Designing a minibinder against a B3/B4 tRNA-binding domain protein

This site posed a problem of mixed chemistry. Lysines and arginines lay among prolines, leucines and aromatic rings, with an acidic loop nearby, so a small helical binder had to accommodate both kinds of charge as well as nonpolar surface. The target was the B3/B4 tRNA-binding domain-containing protein of Calorimonas adulescens.

Target sequence: MIVKYVISEEIFKNNPGYIRGIIYLRDANNYGTDEELNDALKAQEDRARSIFTIERLREESYIASWREAFQKFGSNPNKYPPSIENLIKRILKGHTLPYINKLVTIFNYISLKYVLPCGGDDLDRVEGDLLLTYAKGDELYIPLNESEPQPVVTGEVIYKDDRKVLCRKWTWRQGDATKILPESKDVIINVDGMPPAGEDDVKAAMSEMAALIKKYCGGDIVMDIISERKNTYELL

Starting binder: MDIEEILEEFGGFEESYEEMYNILDDFMIDLNSGFFDREQILERFLERIKDFSPEKQEFLMEAYEIIYEDFMND

Predicted complex (target, then binder):
Amino acid sequence: MIVKYVISEEIFKNNPGYIRGIIYLRDANNYGTDEELNDALKAQEDRARSIFTIERLREESYIASWREAFQKFGSNPNKYPPSIENLIKRILKGHTLPYINKLVTIFNYISLKYVLPCGGDDLDRVEGDLLLTYAKGDELYIPLNESEPQPVVTGEVIYKDDRKVLCRKWTWRQGDATKILPESKDVIINVDGMPPAGEDDVKAAMSEMAALIKKYCGGDIVMDIISERKNTYELL
Amino acid sequence: MDIEEILEEFGGFEESYEEMYNILDDFMIDLNSGFFDREQILERFLERIKDFSPEKQEFLMEAYEIIYEDFMND
Repeated sequence: MIVKYVISEEIFKNNPGYIRGIIYLRDANNYGTDEELNDALKAQEDRARSIFTIERLREESYIASWREAFQKFGSNPNKYPPSIENLIKRILKGHTLPYINKLVTIFNYISLKYVLPCGGDDLDRVEGDLLLTYAKGDELYIPLNESEPQPVVTGEVIYKDDRKVLCRKWTWRQGDATKILPESKDVIINVDGMPPAGEDDVKAAMSEMAALIKKYCGGDIVMDIISERKNTYELL
Repeated sequence: MDIEEILEEFGGFEESYEEMYNILDDFMIDLNSGFFDREQILERFLERIKDFSPEKQEFLMEAYEIIYEDFMND
């Protein structure tokens, strides 16, 4: 059965120049840990501390653009920050990042290096087709590391499959049902570009992410970009 | 409610405002990240407030409950 991955045309209409990089990963090995990879993430954390300050983070162009996008669908980015903002802020405040797994380490590395939201979902737990769209408000969502559902607000941007929400408020918060685990082998990965971040940024991030995945996890990788010009991708 | 609203409506600790703001801000960062489960988030919060007076700890725990409930229902 072919999985369709669609971004609603209205998303592009309301956010001109938005693109989503897609990495389709199969037969990866996500078990274990790797000291070289962990050290690479630590170096990116140190680099982030040298580049950003808490006082100016919200005004960084690759952050501010997401905050603006959140406001367009009626969400307060001070309360519900884009994932990239929360990740950088956490580092600037000196919080330790717990180790989760190799793929999550790679996602965080790329996200910090390129200042782009990145994340993935375990395809064995995805049910049916993938869709980025505006919520009706009756969708099922259980937040990552929670056991009880949280309401979905009519009109927010959600990433969902046929049965459940995989991420609320575009890049704010993943769901628990499809979280990446050490045993995950088949994964769909997103790399988001919101202007002024453009196609060159997204392609560079995807290329380096693919190289890191190949080196540390193995597997087979196919990549593409979903955009206003091409709003559908088929996972074969 | 955001952190500023909670501190202004339920506080009375003007001299500790920045400290309390930072505690609640750290908690919000944990909530929004998804790196920790509910028990771990509480443990981290309790560790951050352990040296405050009992009165301030009680206030911060009330703020914790308000913010967590809002997170789960919003």

All structures and binding effects here were computed, and would need experiments to confirm them.

The binder had 74 residues, so every higher number below belongs to the target. In its second helix, Asp25, Asp26 and Asp30 formed salt bridges with a target helix bearing Lys89, Arg90 and Lys93, against which Ile29 also rested. The binder's loop residues Phe35 and Phe36 lay around target Pro98, while its fourth helix and tail reached Glu146, Trp172 and Lys79. Each trial edited the best design so far, the incumbent.

Trial 1 made D30M and M72A, which produced far looser predicted binding than the incumbent. Binder Asp30 had paired with target Arg90, and Met72 had rested on Pro143, Glu146 and Glu148. The variant could not be placed reliably. Losing either the charge or the packing could have been responsible, and neither edit was kept.

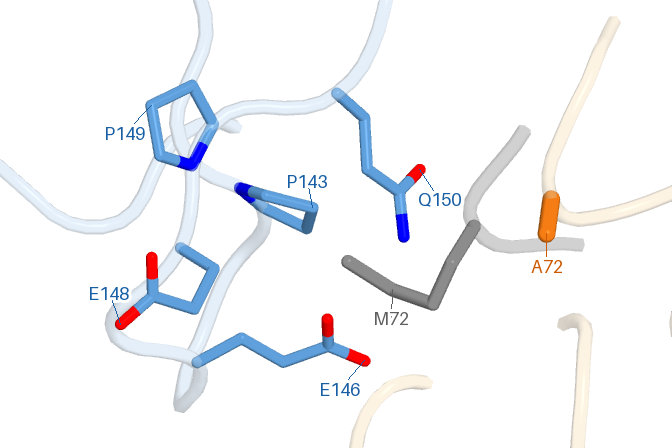
M72A near target Pro143, Glu146 and Glu148, with the old side chain gray, the new one orange and target residues blue. The close-ups each come from a single predicted structure, whose polar contacts are dashed; the description keeps to bonds found in a majority of the models.

In trial 2, N22E, L31E, F35L and F36W rendered the binder far less potent in the predictions. Binder Glu22 gained a salt bridge to target Lys93. However, Phe35 had touched Leu87, Arg90, Leu97 and Pro98, whereas leucine reached only Pro98, and Trp36 lost its own packing on that proline. Poorer nonpolar contact may have outweighed the added ion pair.

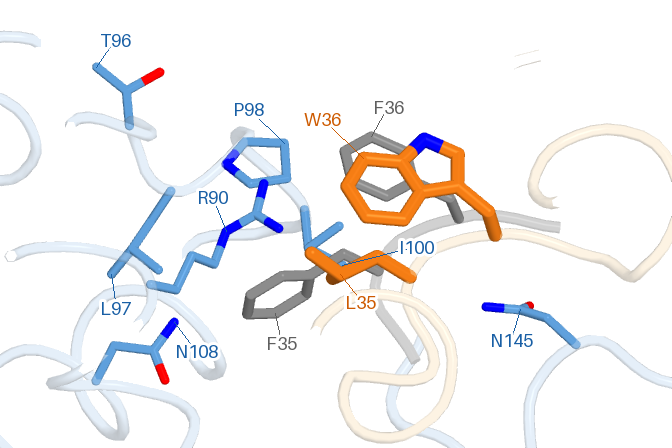
F35L and F36W beside target Arg90, Leu97, Pro98 and Asn145.

With trial 3's L31Y, G34H, R38S and Y68F in place, the binder was expected to bind much more loosely. Tyr31 and His34 found packing on target Trp172 and Leu144, respectively. But target Glu146 lost both its salbridge to Arg38 and its hydrogen bond to Tyr68, since serine lacks the charge and phenylalanine the hydroxyl. Stripping that acid of its partners was a plausible cost.

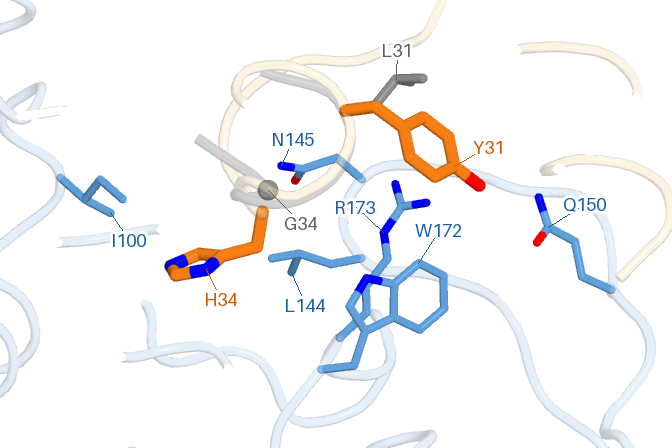
G34H and L31Y with target Leu144, Asn145, Trp172 and Arg173.

Trial 4 combined D25S and F71Y, giving looser modelled binding than the incumbent. Binder Tyr71 stayed on target Trp172 and added a hydrogen bond to Arg173, although neighbouring Met72 lost some packing. Ser25 gave up the salt bridges to Lys89 and Lys93, suggesting that a short neutral side chain served those lysines poorly.

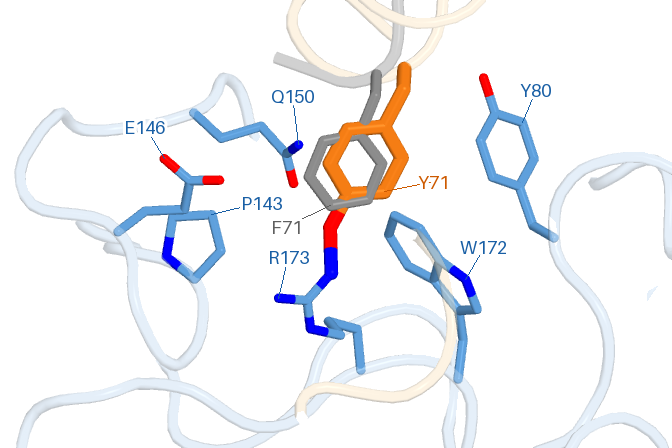
F71Y among target Tyr80, Gln150, Trp172 and Arg173.

Trial 5's D25N, D30S, F36L and F71V left the binder with far lower predicted potency. No dependable bound arrangement emerged. The edits removed acids facing the target's basic helix and rings that had lain on Pro98 and Trp172, so the blame could not be assigned to any one.

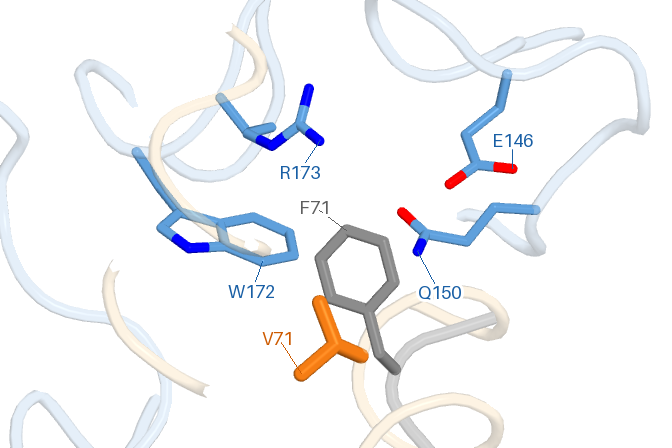
F71V laid onto the earlier design's pose, near target Gln150, Trp172 and Arg173.

Once I29L, F36L, R44H and D70I were introduced in trial 6, the binder was computed to bind more loosely. Leu29 kept isoleucine's contacts, and His44 removed a positive charge from beside target Arg90. Against that, Leu36 slipped off Pro98 and Ile70 could not pair with Lys79. These losses may have masked any relief of repulsion.

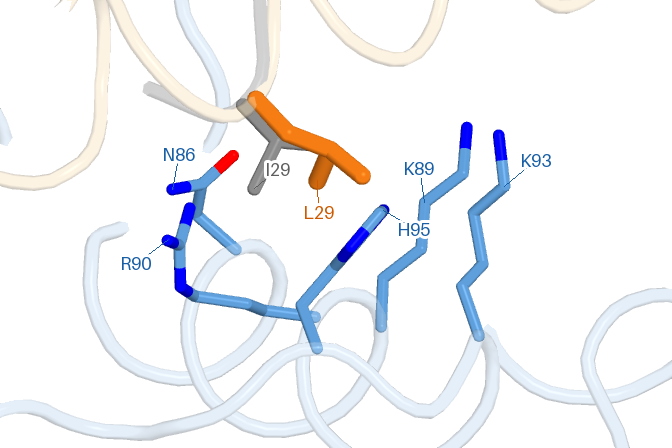
I29L against target Asn86, Lys89, Arg90 and Lys93.

In trial 7, M1S, D25Q, L31D and D74E produced much looser predicted binding than the incumbent. Binder Met1 had only grazed the target, but Asp25 had paired with Lys89 and Lys93, Leu31 had made a backbone hydrogen bond to Arg173, and Asp74 had engaged Lys79, Tyr80 and Arg168. The new placement was too uncertain to interpret, though neutralizing Asp25 was again a suspect.

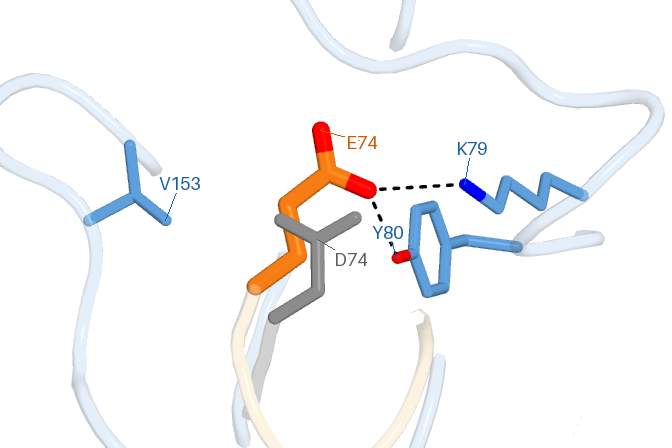
D74E near target Lys79, Tyr80 and Val153.

Trial 8's D26E, D30I, L31E and Y68K made the modelled binder far less potent. It too lacked a trustworthy pose. Judging from the old contacts, Ile30 would have forfeited the salt bridge to target Arg90, while Lys68 removed the ring that had lain against Glu146. The starting design remained the incumbent.

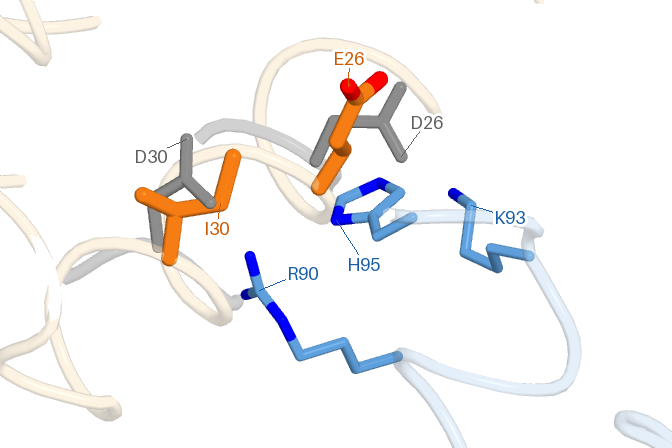
D26E and D30I laid onto the earlier design's pose, beside target Arg90, Lys93 and His95.

With I29M and R44E in trial 9, the binder was predicted to bind more tightly. Met29 kept the contacts of isoleucine and extended to target His95. Binder Arg44 had sat close to target Arg90, whereas Glu44 made no lasting contact, so any benefit there probably came from removing repulsion. Neither edit was tested alone, and both entered the new incumbent.

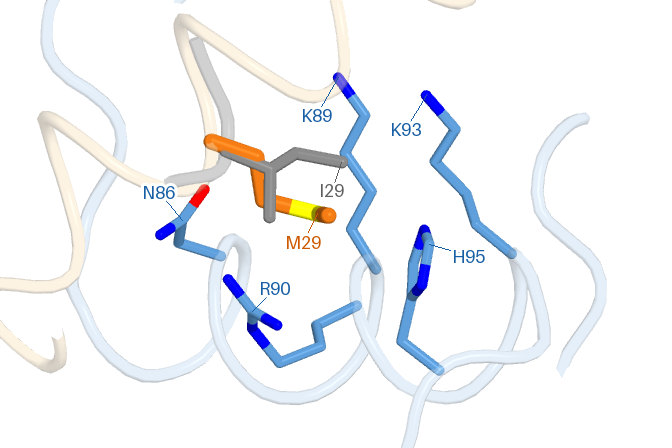
I29M with target Asn86, Lys89, Arg90, Lys93 and His95.

Trial 10 made D37H and N73V, which gave looser computed binding than this incumbent. His37 gained packing on target Asn145 and a hydrogen bond to its backbone, while binder position 73 still only brushed Pro151. Elsewhere, Phe35 came off Leu87, and Met72 off Pro143 and Glu146. The local gain may have come at the expense of existing packing.

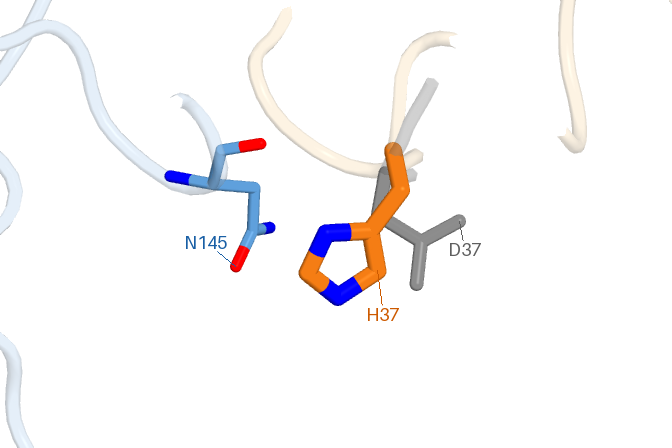
D37H beside target Asn145.

In trial 11, D26E, L31I, F71V and D74N lowered the binder's expected potency. Glu26 kept its hydrogen bond to target His95 but lost the salt bridge to Lys93, a hint that length mattered as well as charge. Val71 still touched Trp172 but no longer Pro143 or Gln150, and Asn74 let go of Lys79 and Tyr80. Ile31 also lost the backbone hydrogen bond to Arg173.

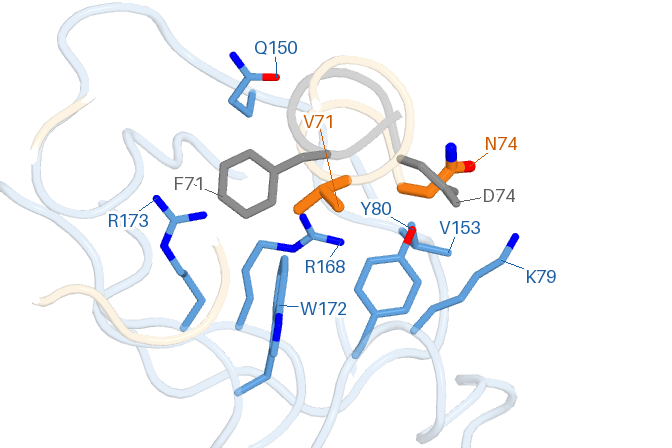
D74N and F71V with target Lys79, Tyr80, Arg168 and Trp172.

Once trial 12 introduced D25F and G34S, the binder was predicted to bind far more loosely. No reliable complex was obtained. Phenylalanine could not replace the salt bridges to target Lys89 and Lys93, and serine may have strained the binder loop where Gly34 had made a backbone hydrogen bond to Asn145.

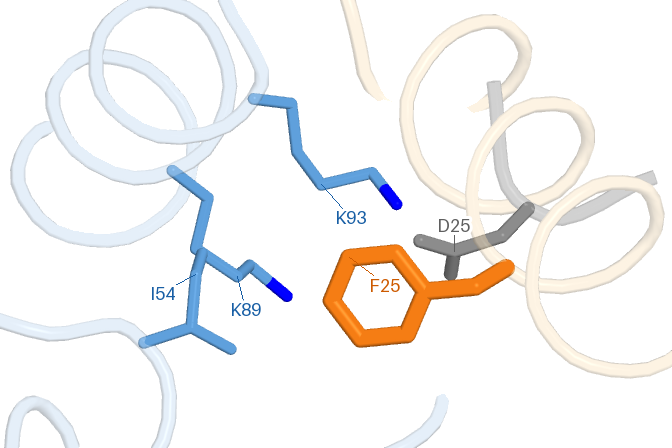
D25F near target Lys89 and Lys93.

Trial 13 paired L31M with F71V and produced much looser modelled binding than the incumbent. Met31 preserved the backbone hydrogen bond to target Arg173. Val71 retained Trp172 and Gln150 but lost Pro143, and binder Tyr68 lost its hydrogen bond to Glu146. A small, branched residue may have seated the fourth helix less well, though the contacts did not fully explain so large a drop.

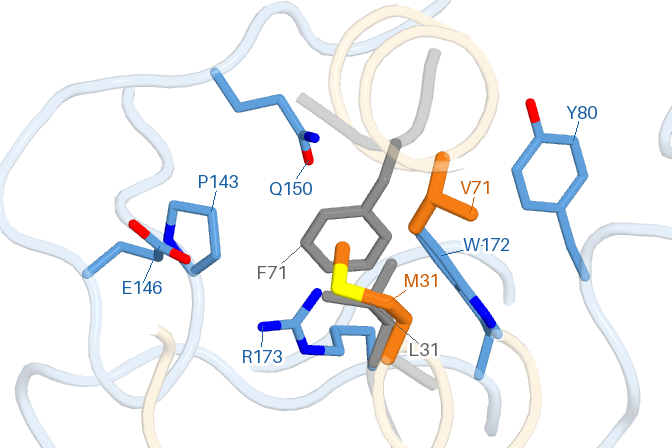
F71V and L31M among target Pro143, Gln150, Trp172 and Arg173.

In trial 14, F13D, N22S, M29I and D37N rendered the binder more potent in the predictions. Ser22 formed a hydrogen bond to target Lys93, which asparagine had only skimmed. Asp13 had no stable target contact, Asn37 stayed at the fringe of Asn145, and the restored Ile29 gave up His95. The new hydrogen bond was a possible cause, but was never isolated. All four edits were carried forward.

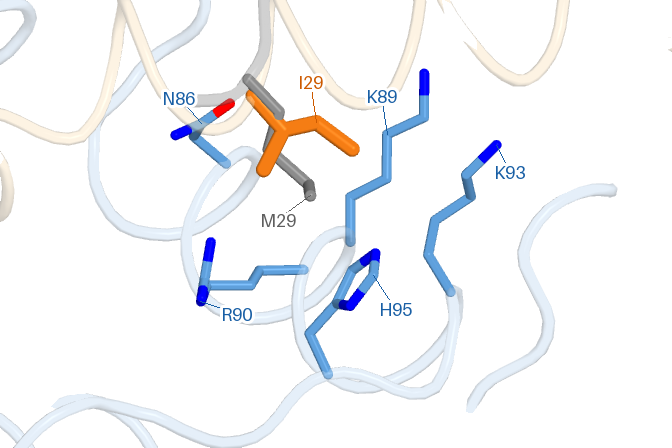
M29I with target Asn86, Lys89, Arg90, Lys93 and His95.

With I29L and F36N in trial 15, the binder was expected to bind much more loosely. Leu29 again matched isoleucine's contacts, but Asn36 lost the ring's packing on target Arg90 and Pro98. Binder Phe35 also left Leu87, and Ser22 lost its bond to Lys93. The missing ring seemed the likelier cause, although leucine could not be cleared.

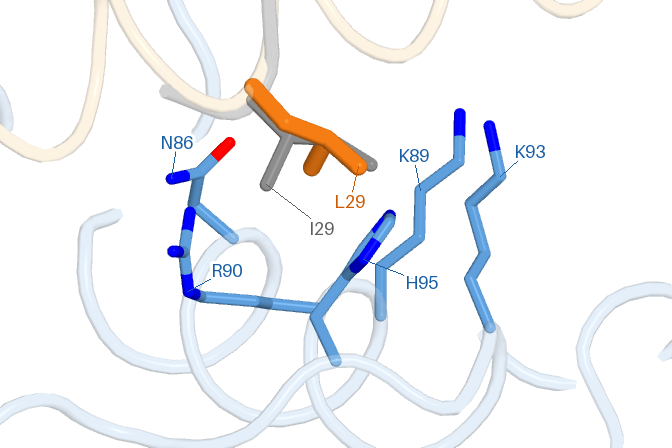
I29L beside target Asn86, Lys89, Arg90 and Lys93.

The best design overall came from trial 14. It differed from the start by F13D, N22S, D37N and R44E, and had better predicted binding and a confidently modelled interface.

Final sequence: MDIEEILEEFGGDEESYEEMYSILDDFMIDLNSGFFNREQILEEFLERIKDFSPEKQEFLMEAYEIIYEDFMND

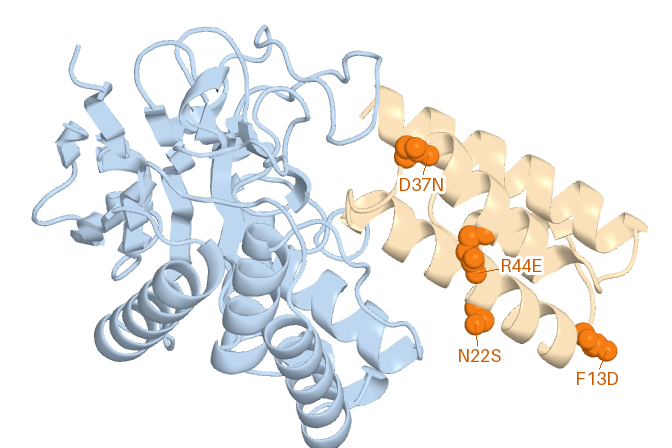
The whole final complex, with the target pale blue, the binder pale orange and side chains that differ from the start as orange spheres.

Because edits always came in groups, the preferences at single positions remained inferences. The predictions favored an acidic binder face against the target's basic helix, with aspartates at 25, 26 and 30 around isoleucine or methionine at 29, a small hydrogen-bonding residue at 22, and glutamate over arginine at 44. They favored phenylalanines at 35 and 36 over the patch around target Pro98, glycine at 34, and Phe71 and Met72 against the surface spanning Pro143 and Trp172. Binder Arg38 and Tyr68 suited target Glu146, while Asp70 and Asp74 suited the region around Lys79 and Tyr80.

The predictions argued against neutralizing the interface acids, replacing the contacting phenylalanines, or leaving target Glu146 without partners. A new contact generally did not pay when the same variant gave up established salt bridges or packing.